# Fitting an antibody to a Pseudomonas helix-turn-helix regulator

An arginine in a loop near the N terminus stood out in the binding site of this Pseudomonas helix-turn-helix transcriptional regulator, because both chains of the starting antibody Fv surrounded it. All structures and binding outcomes here were computed, and none was measured.

Target: MLGLQQQTRADKMNQNLLKFETVAAKVQLSRKSIYDKIRNNQFPKPRKLGRASRWIESEINDWIQLLPTSASV

Starting Fv: VH: EVKLEESGGGLVQPGGSMKLSCATSGFSFDKRWMDWVRQSPEKGLEWVAEILNKEKKYATYYAESVKGRFTISRDDSKRRVYLQMNTLRAEDTGIYYCTGNARNINFIAYWGQGTLVTVSA VL: DVVMTQTPLSLPVSLGNQASISCRSSQSLVDSLGTNHLHWYLQKPGQSPKLLIYKAYIRASGVPDRFSGSGSGTDFTLKISRVEAEDLGVYFCSQDLSYPITFGSGTKLEIK

In silico complex, binder last:
């Protein structure tokens, strides 16, 4: 695998995994809201580690930084 | 509101030089990777250059077609990114967009309005 | 270089109908953690490109839910369930897993 993949821009990223509780704290949303957004393709999906769900921290950080400003009324 | 505003484009003769500037606001500029992308009818969208943030030591990357001729740079205190273009060729003609990436995953998330560069005798 | 191939290049569609745009890459765009580094942009007439969908499936904020992205690895699809006049323009896919960053040639969505 490693010898077939190009060394890339992705290799320059931090690759931390987050538990749900940390994700919820970072985005300040309920479990229901997060999973509703996942269902609606509006939030990064977790990876499965056995039965556990883990989120990639950089994906969560990007999602936060792509939130709109509240300019519209 | 994120804003990216390019300037410095215009008409230039082959072999000439030009420096593009991009003023930015509305995001944490110092944490972003920044890119230039150009667009022409012949080649469509073509990535030109990228400069990483301070954490990544401002590393730079270039498309092969511009390597050695173009230099990307940034000034974090002014929240600006630049593209110095030397030894310009007709095939460098196009609209040049300043683009900003999402933090950490580094995909292009924001585009400026573009500035036209025309390289013509 | 990773070649991005979009089909069709021109897509005439009646308002209210579904549109489907394909993007294929010459190399896998999935990283070691399963993230697909494939993004969709819309360039409306007279405008610069704007982010539509990132990491294959995540809709950017403000993008209507009639837009959906799917696929993994080398084959990706953008669907618009009910095309509206504001959806007209050129759709581009892009990969940024490896240098150089590359774009598809675009799909022009037109009303028939």
């Amino acid at each position: 695998m490693l010898g077939l993949q190009q060394q890339t821009r992705a290799d320059k990223m931090n690759q931390n995994l987050l538990k749900f509780e940390t994700v919820a704290a970072k985005v300040q949303l309920s479990r229901k809201s997060i999973y509703d957004k996942i269902r609606n393709n509006q939030f990064p999906k977790p990876r499965k580690l056995g039965r556990a769900s883990r989120w990639i921290e950089s994906e969560i950080n990007d999602w936060i930084q792509l939130l709109p400003t509240s300019a519209s009324v | 509101e994120v804003k990216l505003e390019e300037s410095g484009g215009g008409l230039v003769q082959p072999g000439g030089s030009m420096k593009l500037s991009c003023a930015t606001s509305g995001f944490s500029f110092d944490k972003r990777w920044m890119d230039w992308v150009r667009q022409s009818p012949e080649k469509g969208l073509e990535w030109v250059a990228e400069i990483l943030n301070k954490e990544k030591k401002y590393a730079t990357y270039y498309a092969e077609s511009v390597k050695g001729r173009f230099t990307i740079s940034r000034d974090d205190s002014k929240r600006r990114v630049y593209l110095q273009m030397n030894t310009l060729r007709a095939e460098d003609t196009g609209i040049y967009y300043c683009t900003g990436n999402a933090r950490n995953i580094n995909f292009i998330a924001y585009w400026g309005q573009g500035t036209l560069v025309t390289v013509s005798a | 270089d990773v070649v991005m191939t979009q089909t069709p290049l021109s897509l005439p569609v009646s308002l209210g109908n579904q549109a489907s745009i394909s993007c294929r890459s010459s190399q896998s765009l999935v990283d070691s953690l399963g993230t697909n580094h494939l993004h969709w942009y819309l360039q409306k007439p007279g405008q610069s490109p704007k982010l539509l969908i990132y990491k294959a499936y995540i809709r950017a904020s403000g993008v209507p839910d009639r837009f959906s992205g799917s696929g993994s690895g080398t084959d990706f699809t953008l669907k618009i369930s009910r095309v509206e006049a504001e959806d007209l323009g050129v759709y581009f896919c892009s990969q940024d897993l490896s240098y150089p960053i590359t774009f598809g040639s675009g799909t022009k969505l037109e009303i028939k």

HC and LC mark the antibody's heavy and light chains, each numbered sequentially, and residues without a chain label belong to the target. Each variant was compared with the baseline, the best design up to that point.

## 1. HC p.Leu52Asp

For this variant, we'd expect stronger binding than the starting design's. HC Leu52 in CDR-H2 had only grazed Lys12, whereas aspartate formed a salt bridge with it. HC Glu50 and LC Tyr99 also engaged the lysine, suggesting that its charge preferred polar surroundings. This became the baseline.

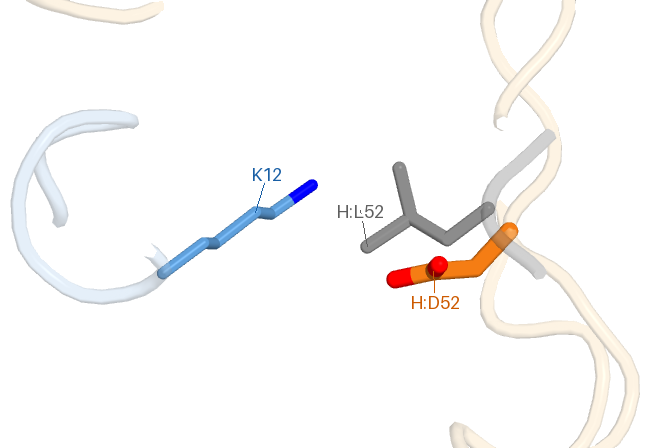
HC p.Leu52Asp beside Lys12, with the old side chain gray, the new one orange and target residues blue. Only one of the repeated predictions is pictured each time, with dashes for its possible hydrogen bonds; the discussion ignores those that don't recur across predictions.

## 2. HC p.Arg32Tyr + LC p.Tyr54Leu + LC p.Asp96Asn

In a word, the prediction was "worse". HC Tyr32 kept the hydrogen bond to Gln65, and framework residue LC Leu54 still lay against Leu66. LC Asn96 retained a backbone hydrogen bond to Arg9 but no longer packed there. HC Arg103 also lost its packing against Gln65. No single cause stood out, and the baseline stayed.

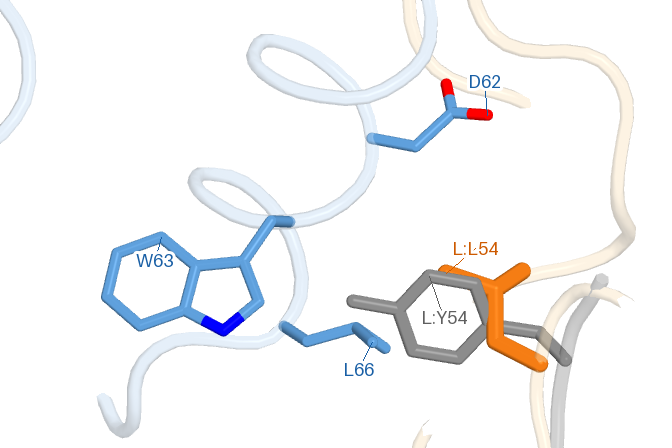
LC p.Tyr54Leu with Asp62, Trp63 and Leu66.

## 3. LC p.Asp96Asn

With this mutation alone, predicted binding persisted essentially unchanged. The backbone hydrogen bond from CDR-L3 to Arg9 survived, as it needed no charged side chain. The previous loss therefore probably involved the other mutations or their combination. Aspartate was retained.

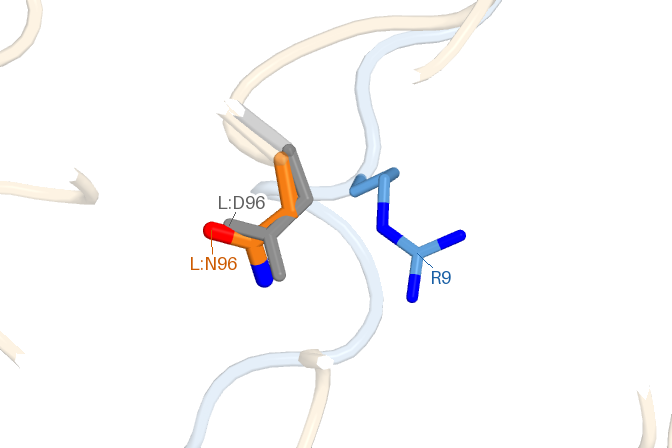
LC p.Asp96Asn beside Arg9.

## 4. HC p.Lys56Arg + HC p.Asn104Tyr

So, this variant versus the baseline: modelled binding was about the same. In CDR-H3, HC Tyr104 spread across Ser58, Asn61, Asp62 and Gln65, a helical face that asparagine had scarcely reached, and its backbone hydrogen-bonded to Asp62. HC Arg56 newly bonded to the Lys12 backbone but brought positive charges together, while LC Lys55 lost its salt bridge to Asp62. Gains and costs may have cancelled, and the pair was not adopted here.

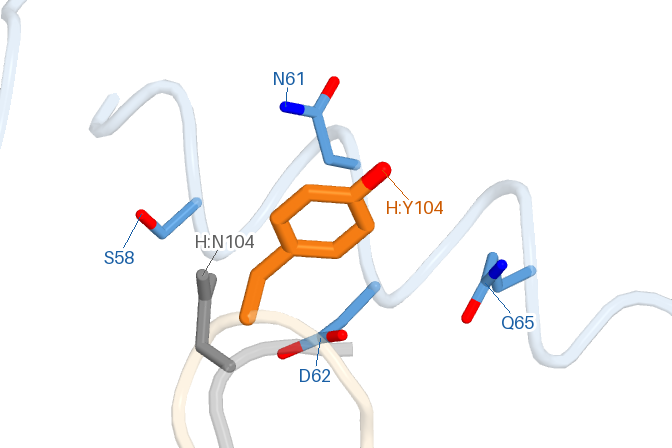
HC p.Asn104Tyr with Ser58, Asn61, Asp62 and Gln65.

## 5. HC p.Asn106Gly + LC p.Ser98Gln

In this variant, predicted recognition of the target was intact. Glycine preserved the backbone hydrogen bond from HC position 106 to Arg9, and LC Gln98, like serine, merely brushed the N-terminal loop. Neither original side chain seemed essential in this baseline, which was kept.

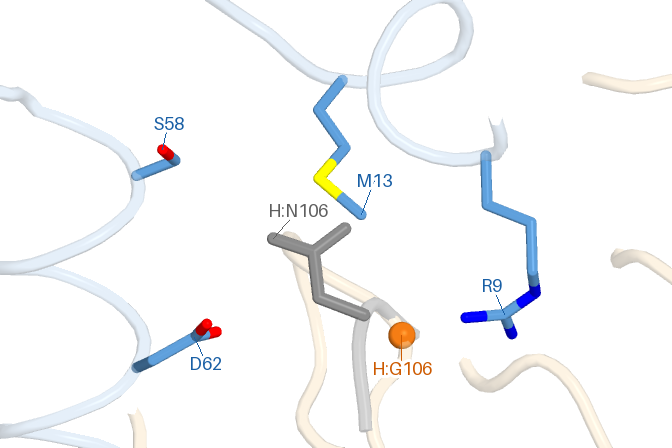
HC p.Asn106Gly with Arg9, Met13, Ser58 and Asp62.

## 6. HC p.Lys56Arg + HC p.Asn104Tyr + LC p.Ala60Leu

Here we'd expect binding to be stronger than the baseline's. The HC mutations repeated their contacts from variant 4, so the difference was LC Leu60 in CDR-L2. It reached Leu66, where alanine had made no lasting contact. Covering this hydrophobic side chain plausibly supplied the gain, at least alongside the HC pair. All three were carried forward.

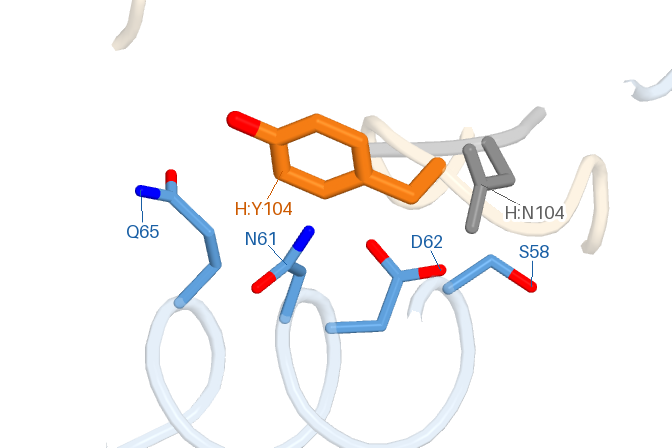
HC p.Asn104Tyr against Ser58, Asn61, Asp62 and Gln65.

## 7. LC p.Tyr57Arg + LC p.Leu60Ala + LC p.Tyr99Phe

Summed up, the prediction was "much worse". LC Arg57 hydrogen-bonded to Asn41 and the backbones of Ile38 and Phe43, but gave up tyrosine's bond to the Lys45 backbone and placed a positive charge near that lysine. LC Ala60 let go of Leu66, and LC Phe99 lacked the hydroxyl that had bonded to Lys12. Any of these could have contributed, and none was kept.

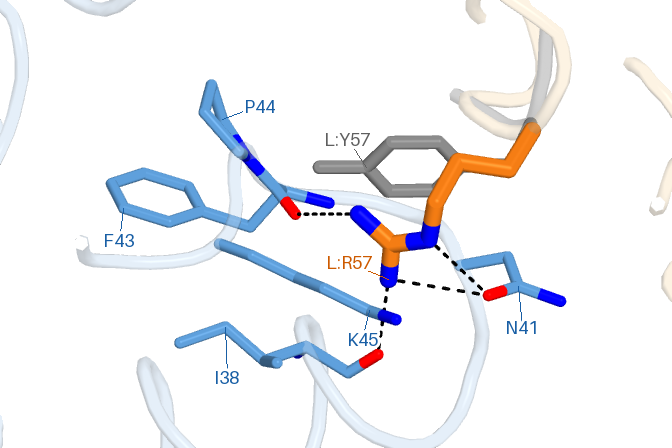
LC p.Tyr57Arg with Ile38, Asn41, Phe43, Pro44 and Lys45.

## 8. HC p.Trp33Ile + HC p.Ile105Ser

When this pair was applied, predicted binding strengthened. HC Ser105 traded isoleucine's packing on Met13, Ser58, Glu59 and Asp62 for a side-chain hydrogen bond to Asp62, while keeping the backbone bond. A small hydroxyl may have suited this acidic patch better than a hydrocarbon.

In CDR-H1, HC Ile33 gave up tryptophan's contact with Lys12. Elsewhere, LC Tyr99 gained a backbone bond to Gln7, while HC Glu50 lost its bridge to Lys12 and contacts with Gln65 thinned. Neither mutation was tested alone, and both entered the baseline.

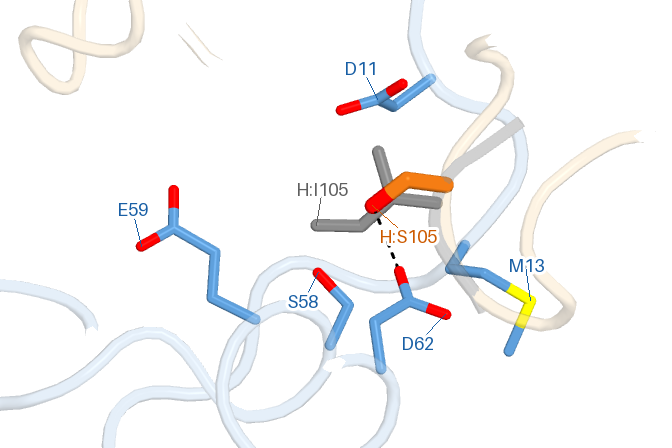
HC p.Ile105Ser with Asp11, Met13, Ser58, Glu59 and Asp62.

## 9. LC p.His37Asn + LC p.Ala56Gly

Set against the baseline, this variant was predicted to bind about equally. LC His37 had only skimmed Asp11, LC Ala56 had no stable contact, and neither replacement engaged the target. With little apparently at stake, the baseline stood.

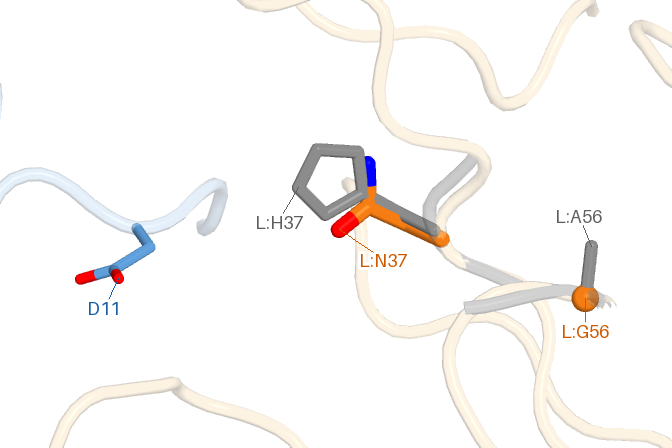
LC p.His37Asn + LC p.Ala56Gly, shown with Asp11.

## 10. HC p.Ala102Gly + HC p.Tyr104His + LC p.Ser98His

Modelled recognition was poorer in this variant. The smaller ring of HC His104 still covered Ser58 and Asn61 but no longer packed on Asp62. The backbone bonds from HC Arg103 to Asp62 and LC Tyr99 to Gln7 disappeared too. HC Gly102 and LC His98 remained peripheral, although glycine may have loosened CDR-H3. The set was dropped.

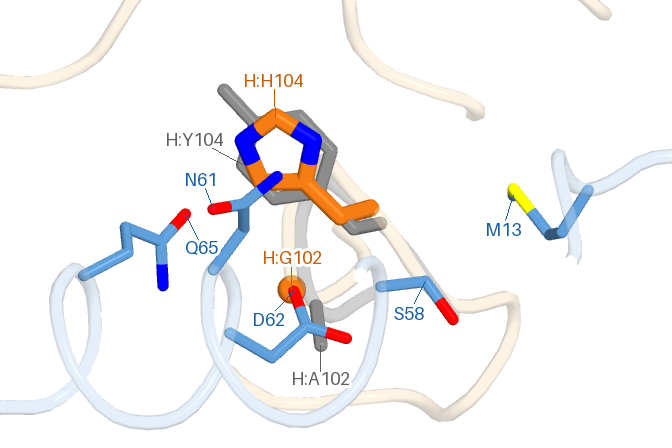
HC p.Ala102Gly + HC p.Tyr104His with Met13, Ser58, Asn61, Asp62 and Gln65.

## 11. HC p.Arg103Gln

For this variant, we'd expect binding on par with the baseline's. Glutamine lost the packing against Gln65 but preserved the backbone hydrogen bond to Asp62, suggesting that the main chain mattered more here than the charge. Arginine stayed.

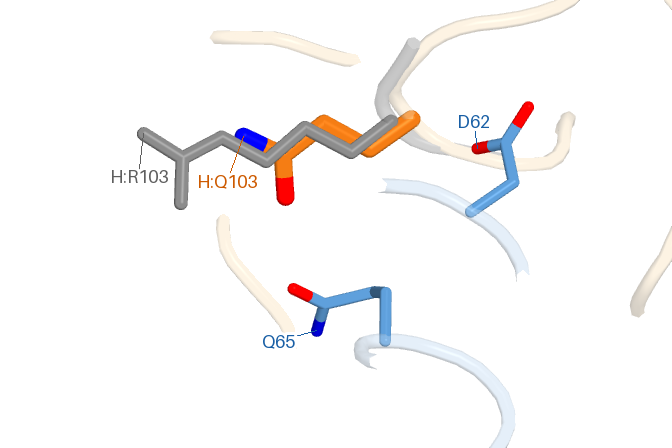
HC p.Arg103Gln with Asp62 and Gln65.

## 12. HC p.Arg103Phe + HC p.Asn106Arg

The one-word prediction was "worse". Unlike glutamine, HC Phe103 lost the backbone bond to Asp62. HC Arg106 kept its backbone bond to Arg9 but set like charges side by side and surrendered asparagine's bonds to Ala10 and Asp11. Either change could have explained the decline, and both were discarded.

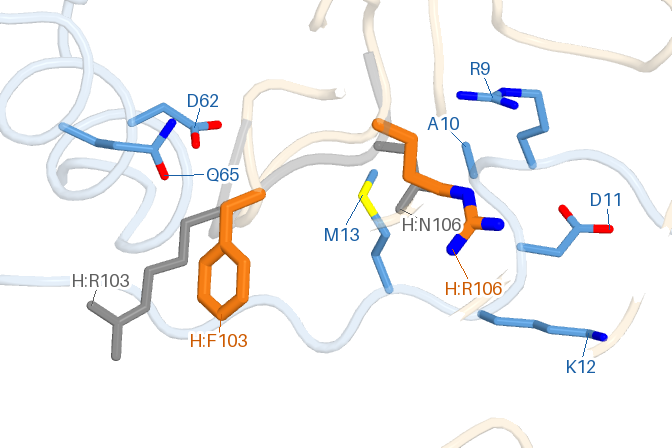
HC p.Arg103Phe + HC p.Asn106Arg with Arg9, Ala10, Asp11, Lys12, Met13, Asp62 and Gln65.

## 13. LC p.His37Lys + LC p.Leu97Tyr + LC p.Pro100Leu

With these mutations applied, computed binding held about level. LC Lys37 formed a salt bridge with Asp11 and LC Tyr97 added packing on Thr8, while LC position 100 stayed out of contact. However, Arg9 lost its salt bridge to LC Asp96 and its hydrogen bonds to the backbones of that residue and HC Asn106. The exchange apparently broke even, so the baseline remained.

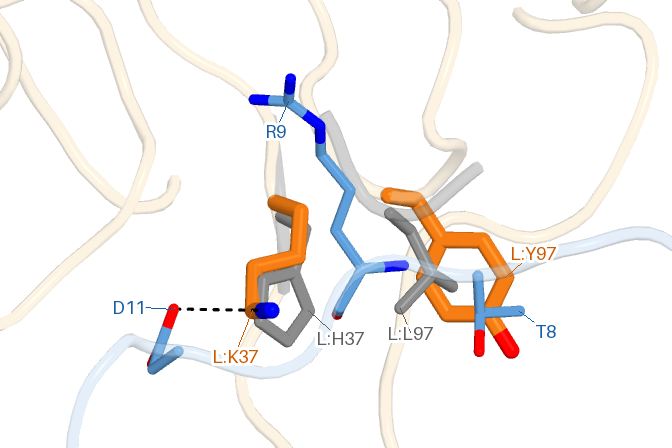
LC p.His37Lys + LC p.Leu97Tyr with Thr8, Arg9 and Asp11.

## 14. HC p.Tyr104Val + LC p.Gly34Trp

Against the baseline, this variant was predicted to bind more weakly. HC Val104 kept its backbone bond to Asp62 but packed only on Ser58, and HC Arg103 again lost its bond to Asp62. LC Trp34, despite its bulk, hardly met Arg47. Salt bridges regained at Lys12 and Asp62 evidently did not compensate, and the pair was dropped.

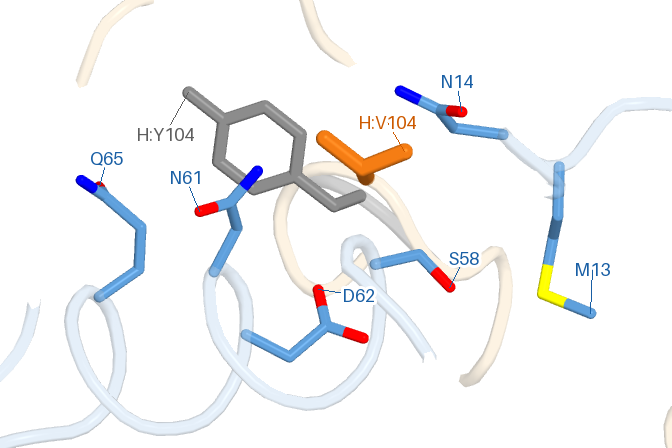
HC p.Tyr104Val with Met13, Asn14, Ser58, Asn61, Asp62 and Gln65.

## 15. LC p.Leu60Ser + LC p.Ser98Asp + LC p.Tyr99Ile

In this variant, predicted recognition was poorer. LC Ser60 abandoned Leu66, and LC Ile99 lost tyrosine's packing on Gln7 and Arg9 along with the backbone bond to Gln7. LC Asp98 came near Arg9 without forming a salt bridge. The lost contacts offered a likely explanation, and the baseline was kept.

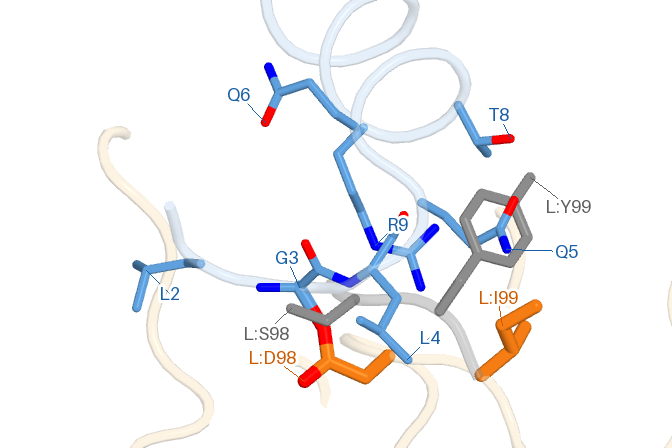
LC p.Ser98Asp + LC p.Tyr99Ile with the N-terminal segment, including Gln5, Gln6, Thr8 and Arg9.

## What the predictions favored

The best design was variant 8, predicted to bind far better than the start and with a confidently modelled interface. It carried HC p.Trp33Ile + HC p.Leu52Asp + HC p.Lys56Arg + HC p.Asn104Tyr + HC p.Ile105Ser + LC p.Ala60Leu.

Final Fv: VH: EVKLEESGGGLVQPGGSMKLSCATSGFSFDKRIMDWVRQSPEKGLEWVAEIDNKERKYATYYAESVKGRFTISRDDSKRRVYLQMNTLRAEDTGIYYCTGNARYSNFIAYWGQGTLVTVSA VL: DVVMTQTPLSLPVSLGNQASISCRSSQSLVDSLGTNHLHWYLQKPGQSPKLLIYKAYIRLSGVPDRFSGSGSGTDFTLKISRVEAEDLGVYFCSQDLSYPITFGSGTKLEIK

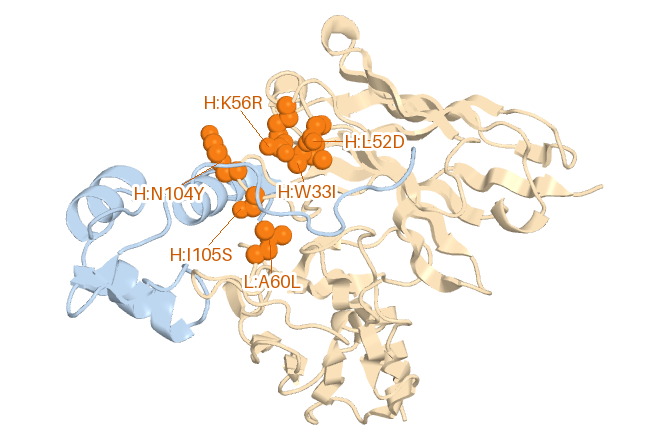
The final complex, with the target pale blue, the binder pale orange and side chains that differ from the start as orange spheres.

The predictions favored acidic and polar partners for the N-terminal loop. HC Glu50 and LC Asp96 paired with Arg9, although the latter's charge was dispensable when tested, and LC Tyr99 packed alongside. Aspartate at HC 52 helped near Lys12, though its salt bridge did not persist in the final model.

On the helix, the favored design held Asp62 through the backbone of HC 103 to 105, with a broad aromatic ring at HC 104 and a small hydroxyl at HC 105. Leu66 was covered by LC Leu60, LC Tyr54 and HC Phe107, while LC Tyr57 lay against Asn41 and Lys45.

The changes to avoid, all inferred from combined mutations, were placing arginine beside Arg9 or Lys45, shrinking HC 104 or LC 60, replacing LC Tyr99, and disturbing the CDR-H3 backbone bonds to Asp62.